# Designing a minibinder against a heptose phosphate adenylyltransferase

The target is D-glycero-beta-D-manno-heptose 1-phosphate adenylyltransferase from a Flavobacteriales bacterium, possibly one domain of the full protein.

Target sequence: MKNNINFNKKIFSVDALASQVRRWREQNEKIIFTNGCFDILHNGHLEILASAANLGGKLIVALNSDSSVKKLKGKSRPINNESDRKKFLSYFNFIDSITSFNDKTPYNLIKKLKPDFIVKGGDYKKEEVIGYDILKEYGGDVIIFPFKNGFSTTNIINQSKNL

Starting binder, 79 residues: SIIRNYLAAQREAGMSAKEILEFAAILLEQAEDVDDFPEFYDKAIEILDEFKEAQKKGKSDEVNEKLLEKLLKLFKKAE

The two are predicted to dock like this:
Amino acid sequence: MKNNINFNKKIFSVDALASQVRRWREQNEKIIFTNGCFDILHNGHLEILASAANLGGKLIVALNSDSSVKKLKGKSRPINNESDRKKFLSYFNFIDSITSFNDKTPYNLIKKLKPDFIVKGGDYKKEEVIGYDILKEYGGDVIIFPFKNGFSTTNIINQSKNL
Amino acid sequence: SIIRNYLAAQREAGMSAKEILEFAAILLEQAEDVDDFPEFYDKAIEILDEFKEAQKKGKSDEVNEKLLEKLLKLFKKAE
Repeated sequence: MKNNINFNKKIFSVDALASQVRRWREQNEKIIFTNGCFDILHNGHLEILASAANLGGKLIVALNSDSSVKKLKGKSRPINNESDRKKFLSYFNFIDSITSFNDKTPYNLIKKLKPDFIVKGGDYKKEEVIGYDILKEYGGDVIIFPFKNGFSTTNIINQSKNL
Repeated sequence: SIIRNYLAAQREAGMSAKEILEFAAILLEQAEDVDDFPEFYDKAIEILDEFKEAQKKGKSDEVNEKLLEKLLKLFKKAE
């Protein structure tokens, strides 16, 4: 069966994703949300995304649109436009869905999707993460994966071999 | 191709050939199946296996640069 470079399989409008999230919840799946520009991916991004996927459930990656990136990072960005960023992320089998948002923050998107978990990488306090207040209302949680100084992509490769 | 453009963008952003080859190894291991390009995929895996062997032997950055060039050329579509 020929398949699975059909990038549309994982790429959703916000409304279509809301419907898909409803279906996943009917199947007792947990919904995991993370957001970013993801203009130029590096292994730190992959570590965070893999850690999010390892929570179990369905991983949503929400991209800043091209206009949103320009507001945040200037007119020379993004290097990779929204369409290409979505297609590239679609290659990873641990990402279940990809969408985009035009606002500076994903707040309204999170309010609509109501994920069970928001994942962030870095040294954030969970109370400072956009959407913490939303998740708190229904018992969702924010999970912070600290930036792992000294970790290399070799660790990711070794973990894959041990699985 | 989309993959080539992303890997080339990593290079322009200052990532080393070693880092890019490590990223590419994860990408191909975790990628969705690519039925239209099985020979292409197999050749990419061969390059990345050569990279892994070179790392075990402590080979220089020059070797990694040559392997990255082979990989980028492989992902380039010729019309």

The target site combines helix residues (Asn43, Leu46, Asp84, Lys87, Phe88 and Tyr91) with loop residues (Ile40, Leu41, His42, Ile79, Asn80, Phe92, Asn93 and Phe94). The binder meets it mainly through its first two helices and the adjoining loops.

All structures and binding outcomes here are computed, and none has been measured. Each variant is made from the running best, initially the starting design, and compared with it.

## 1. Ala9 to Tyr

The model suggests that Ala9 to Tyr lowers affinity. In the binder's first helix, Ala9 only grazes the target's Ile40, Ile79 and Asn80. Tyrosine packs against the last two, but the binder's Tyr6 loses target Arg85 and its Ile26 loses target Thr153. The ring may gain its place by disturbing the fit elsewhere. The edit is dropped.

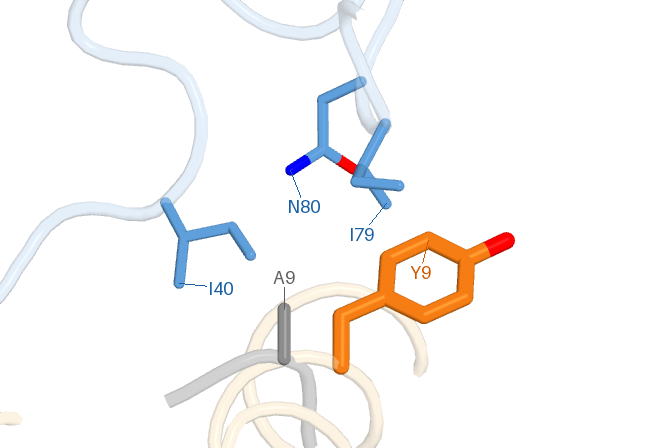
Ala9 to Tyr near target Ile40, Ile79 and Asn80, with the old side chain gray, the new one orange and target residues blue. Throughout, dashed lines are the polar contacts of just the one model drawn; a bond that most other predictions lack is treated as absent in the text.

## 2. Asn5 to Ser

Once Asn5 to Ser is introduced, the binder is predicted to bind more tightly. Asn5, in the first helix, hardly reaches target Asn80, whereas serine hydrogen-bonds to it. A short polar side chain seems to suit this spot, even though the binder's Tyr6 loses a hydrogen bond to the backbone of target Asp39 and its Ile26 leaves target Ile157. This variant becomes the running best.

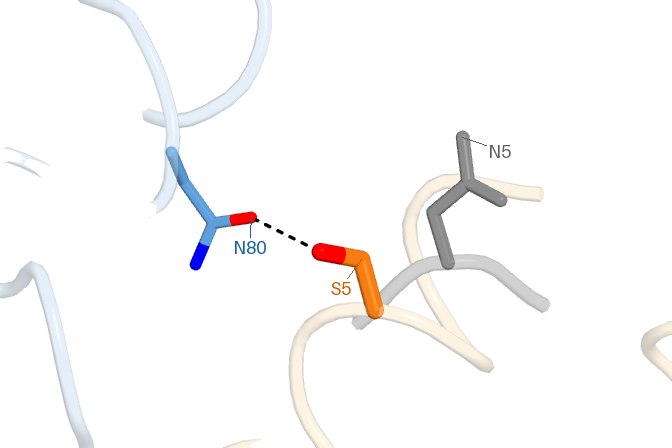
Asn5 to Ser beside target Asn80.

## 3. Ile2 to Val, Leu27 to Ala, Ala31 to Ile

What Ile2 to Val, Leu27 to Ala and Ala31 to Ile do together is boost predicted binding. Valine, in the first helix, keeps isoleucine's contacts with target Lys87 and Phe88 and adds Asp84 and Tyr91. In the second helix, Ala27 gives up target Phe88 and Tyr91 but keeps Phe92. In the following loop, Ile31 packs on target Tyr91, which alanine only brushed.

Redistributing hydrophobic bulk may let the binder sit better around these aromatic rings, though no single edit can take the credit. All three are carried forward.

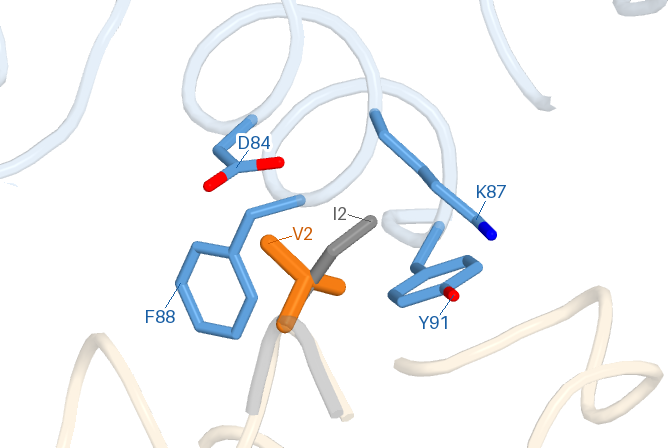
Ile2 to Val with target Asp84, Lys87, Phe88 and Tyr91, the old binder superimposed on the new pose.

## 4. Val2 to Asn, Met15 to Gln, Asp36 to Ala

Applied together, Val2 to Asn, Met15 to Gln and Asp36 to Ala are predicted to be highly detrimental to binding. Asn2 hydrogen-bonds to the backbone of target Asp84 and still touches Lys87, but leaves Phe88 and Tyr91. In the binder's loops, Gln15 loses methionine's packing on target His42, and Ala36 loses a salt bridge to target Lys87 and a hydrogen bond to Tyr91. Replacing hydrophobic packing with polar groups is a plausible cause, but the effects cannot be separated. None is kept.

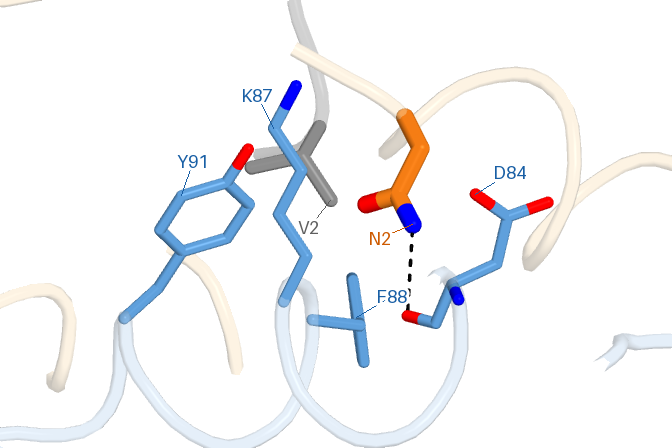
Val2 to Asn with target Asp84, Lys87, Phe88 and Tyr91.

## 5. Lys18 to Asn, Phe23 to Leu, Glu32 to Arg

Versus the running best, the variant with Lys18 to Asn, Phe23 to Leu and Glu32 to Arg is predicted to be a much weaker binder. Position 18 makes no steady contact either way. Phe23, in the second helix, packs on target Leu41, His42, Asn43, Leu46 and Phe88, and leucine loses His42 and Asn43.

The loop residue Glu32 forms a salt bridge with target Lys10, a backbone hydrogen bond with Tyr91 and a contact with Asn93. Arginine, with the opposite charge, keeps none of these. The pose shifts, and the binder's Val2 loses much of its packing. The edits are discarded.

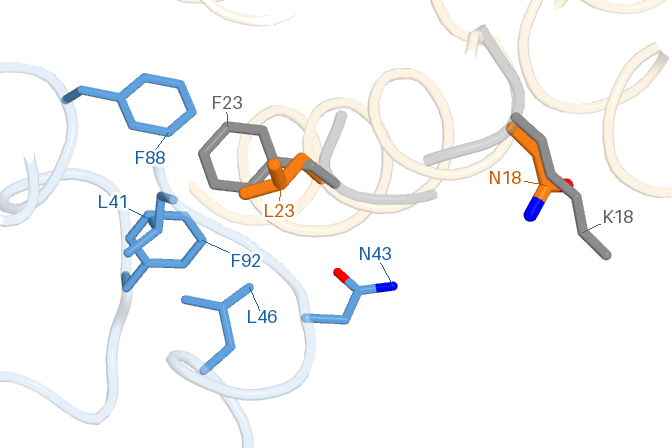
Phe23 to Leu and Lys18 to Asn with target Leu41, Asn43, Leu46, Phe88 and Phe92, the old binder superimposed on the new pose.

## 6. Phe23 to Leu

With Phe23 to Leu alone, binder and target are predicted to associate far less readily. Leucine holds only target Leu41 and Leu46. The pose again shifts, with the binder's Val2 leaving target Tyr91 and its Gln30 losing hydrogen bonds to target Asn93. This edit is thus enough for a large loss, probably because leucine cannot span the surface that the flat ring covers. Phe23 stays.

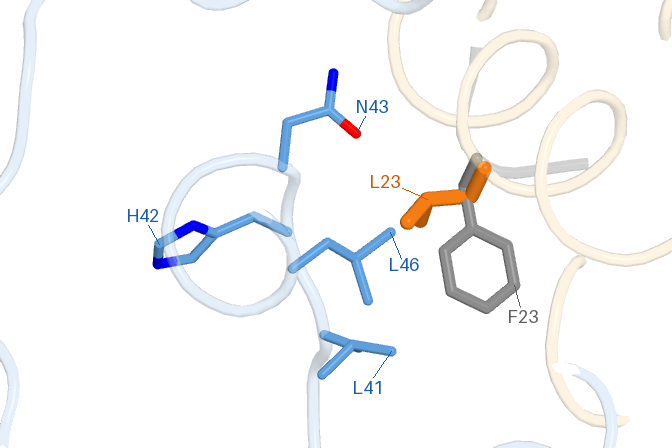
Phe23 to Leu with target Leu41, His42, Asn43 and Leu46, the old binder superimposed on the new pose.

## 7. Phe23 to Trp

The model suggests that Phe23 to Trp leaves affinity lower than before. Tryptophan touches the same target residues as phenylalanine, while the binder's Gln30 loses a hydrogen bond to target Asn93. The contacts explain little here. An aromatic ring seems to preserve more of the fit than leucine does, but this one may be too large. It is not kept.

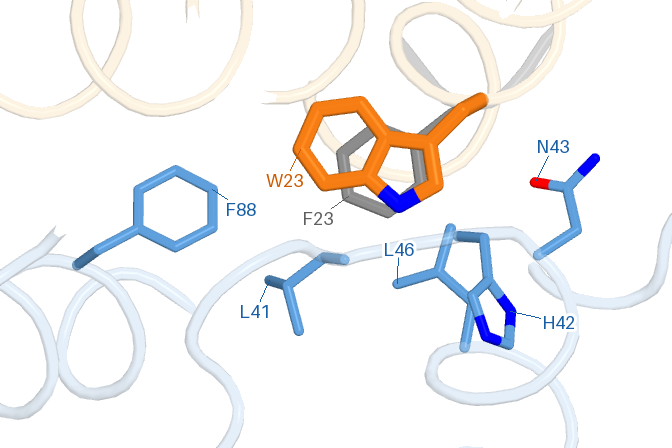
Phe23 to Trp with target Leu41, His42, Asn43, Leu46 and Phe88.

## 8. Asp33 to Trp

Once Asp33 to Trp is introduced, predicted binding is neither tighter nor weaker. Both side chains at this loop position merely skim target Tyr91, so the added bulk finds little to pack against. The binder's Asp36 loses its bonds to target Lys87 and Tyr91 at no evident cost, suggesting that they are dispensable. The running best stands.

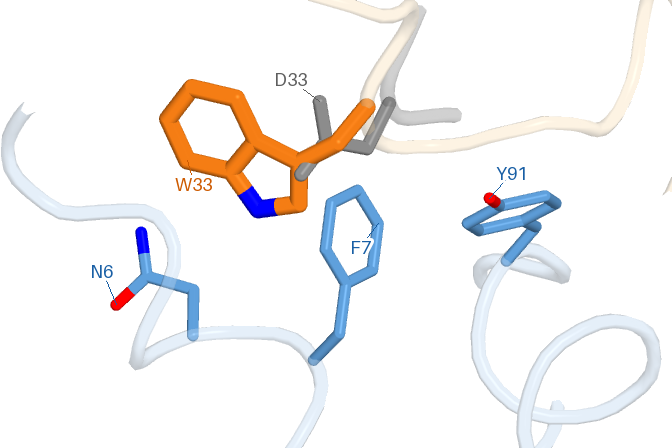
Asp33 to Trp near target Asn6, Phe7 and Tyr91.

## 9. Tyr6 to Ile

What Tyr6 to Ile does is strengthen predicted binding. Tyrosine, in the first helix, hydrogen-bonds to the backbone of target Phe38 and packs on Leu41, Asn80, Arg85 and Phe88. Isoleucine gives up the hydrogen bond and Arg85 but keeps the rest, and the backbone of the binder's Ser5 gains a hydrogen bond to target Asn80. A compact hydrophobic side chain may let the helix settle more comfortably, despite reaching fewer residues. This is the new running best.

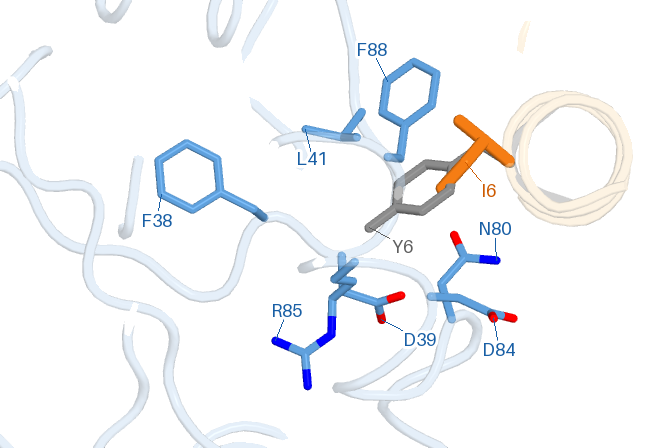
Tyr6 to Ile with target Phe38, Leu41, Asn80, Arg85 and Phe88.

## 10. Phe23 to Lys

Applied to this binder, Phe23 to Lys is predicted to be severely detrimental to binding. No reliable pose emerges, so lysine's contacts cannot be described. A flexible, charged side chain is presumably a poor substitute for a ring lying against target Leu41, Leu46 and Phe88. The edit is dropped.

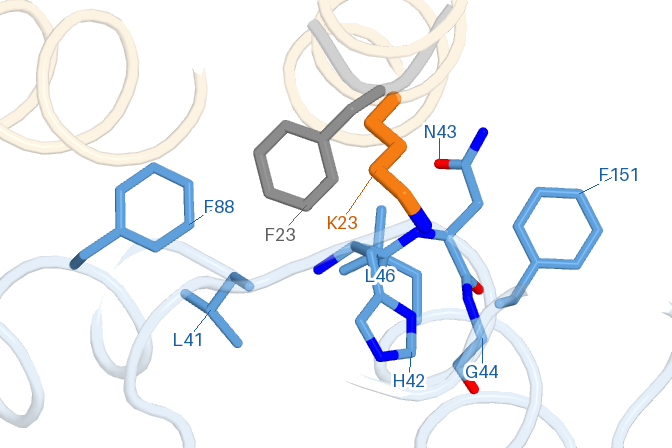
Phe23 to Lys with target Leu41, His42, Asn43, Leu46 and Phe88, the variant superimposed on the earlier design's pose.

## 11. Gln55 to Leu

Versus the running best, the Gln55 to Leu variant is predicted to bind about equally well. Position 55 lies in the third helix, and neither side chain makes lasting contact with the target, which probably explains the indifference. Gln55 stays.

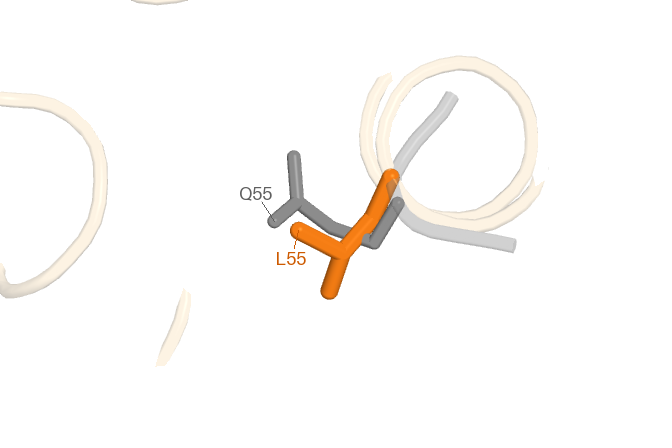
Gln55 to Leu, with no target residue close enough to draw.

## 12. Ser5 to Asn, Gln10 to His, Glu22 to Thr

The variant with Ser5 to Asn, Gln10 to His and Glu22 to Thr is expected to associate with the target less readily. Position 5 trades its backbone hydrogen bond to target Asn80 for a bond to Asp84. His10, in the first helix, keeps glutamine's hydrogen bond to the backbone of target Leu41 and adds packing on Ile40. Position 22, in the second helix, stays at the fringe of target Asn43.

Elsewhere, the binder's Ile6, Met15 and Phe23 lose target Leu41, His42 and Asn43, respectively. Undoing the earlier serine edit may contribute, but the blame cannot be assigned. None is kept.

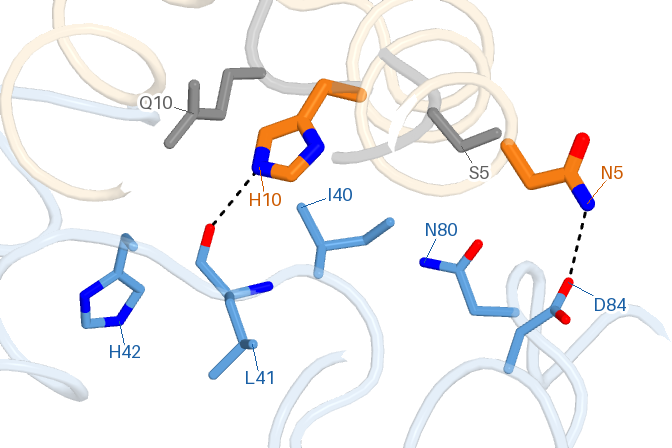
Gln10 to His and Ser5 to Asn with target Ile40, Leu41, His42, Asn80 and Asp84.

## 13. Asp35 to Gly

The model suggests that Asp35 to Gly leaves affinity about where it was. This loop position has no steady target contact before or after. Its neighbour Asp36 again loses its bonds to target Lys87 and Tyr91 without apparent penalty. The running best is unchanged.

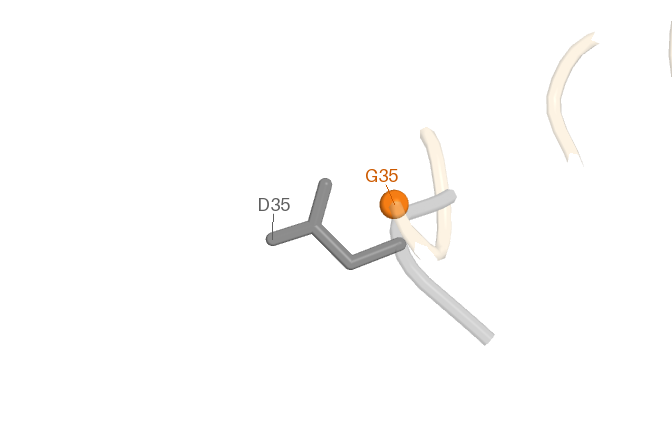
Asp35 to Gly, with no target residue in drawing range.

## 14. Gln10 to Phe, Phe23 to Leu, Glu32 to Lys

Once Gln10 to Phe, Phe23 to Leu and Glu32 to Lys are introduced, predicted binding becomes far weaker. The model cannot place the binder with confidence. Phe10 lacks the amide that bonded to the backbone of target Leu41, and Lys32 reverses the charge of a residue that touched target Asn93. Leu23 was very costly alone and could account for the loss, so little can be concluded about the other two. All are discarded.

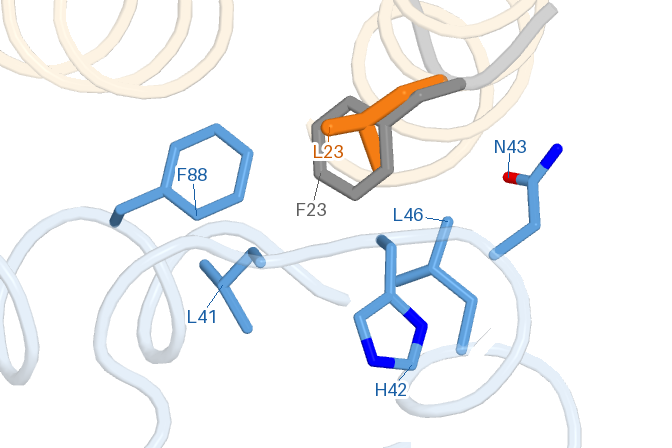
Phe23 to Leu with target Leu41, His42, Asn43, Leu46 and Phe88, the variant superimposed on the earlier design's pose.

## 15. Glu12 to Tyr, Glu22 to Asp, Ala27 to Gln

What Glu12 to Tyr, Glu22 to Asp and Ala27 to Gln do together is sharply reduce predicted binding. Tyr12, in the first helix, gains packing on target Ile79, and position 22 remains marginal to target Asn43. Gln27 only grazes target Phe92, on which alanine packed. The binder's Ser5 and Ile6 also lose target Asn80, and its Ile26 loses target Leu46. A longer polar side chain may fit poorly at position 27, although this variant does not isolate it. None is kept.

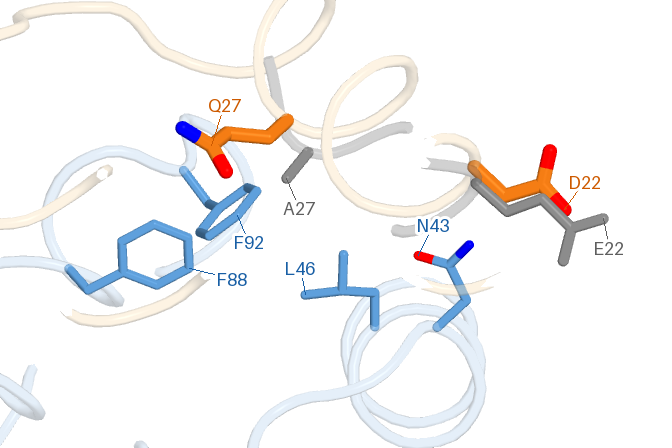
Ala27 to Gln and Glu22 to Asp with target Asn43, Leu46, Phe88 and Phe92.

## 16. Gln10 to His

Applied alone, Gln10 to His is predicted to be detrimental to binding. Histidine again keeps the hydrogen bond to the backbone of target Leu41 and adds Ile40. However, the binder's Val2 loses target Phe88, its Ser5 loses the bond to target Asn80, and its Ile6 loses target Leu41. The rigid ring may unseat the first helix where flexible glutamine does not. Gln10 stays.

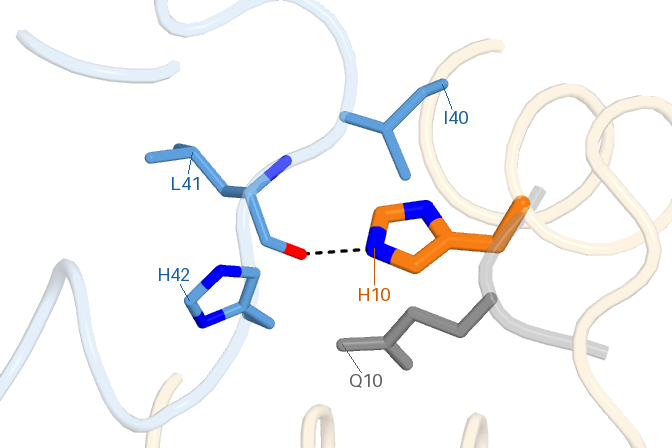
Gln10 to His with target Ile40, Leu41 and His42.

## 17. Ile26 to Asn

Versus the running best, the Ile26 to Asn variant is probably an equally good binder in the model. This second-helix position exchanges packing on target Leu46 for a hydrogen bond to target Asn43, and the two may roughly offset each other. The edit is not carried forward.

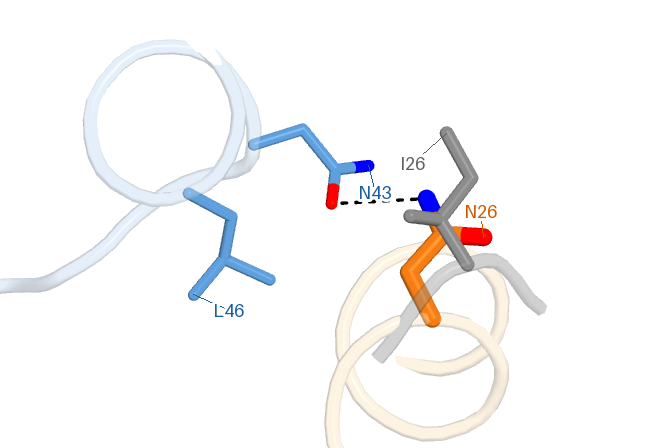
Ile26 to Asn with target Asn43 and Leu46.

## What this target wants from a binder

The overall best is variant 9, which carries Ile2 to Val, Asn5 to Ser, Tyr6 to Ile, Leu27 to Ala and Ala31 to Ile. It is predicted to bind far better than the starting design, with a confidently modelled interface.

Final sequence: SVIRSILAAQREAGMSAKEILEFAAIALEQIEDVDDFPEFYDKAIEILDEFKEAQKKGKSDEVNEKLLEKLLKLFKKAE

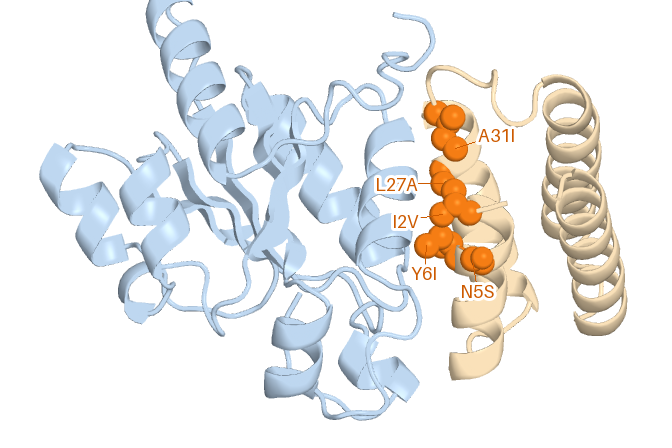
The final complex, with the target pale blue, the binder pale orange and side chains that differ from the start as orange spheres.

The predictions most clearly favor phenylalanine at binder position 23, against target Leu41, His42, Asn43, Leu46 and Phe88. Tryptophan there lowers predicted binding, and leucine or lysine lowers it greatly.

Along the first helix, they favor compact side chains: Ser5 beside target Asn80, Ile6 on target Leu41 and Phe88, and Ala9 against target Ile79. Gln10 supplies a flexible hydrogen-bond donor for the backbone of target Leu41. Around target Phe88, Tyr91 and Phe92, the favored set is the binder's hydrophobic Val2, Ala27 and Ile31, whose benefit is seen only as a group.

Binder positions 26, 33, 35 and 55 tolerate the substitutions tried, and the polar bonds of Asp36 appear optional. The predictions argue against replacing Phe23 and against the rings tried at positions 6, 9 and 10, which reach more of the target but seem to compromise the overall fit.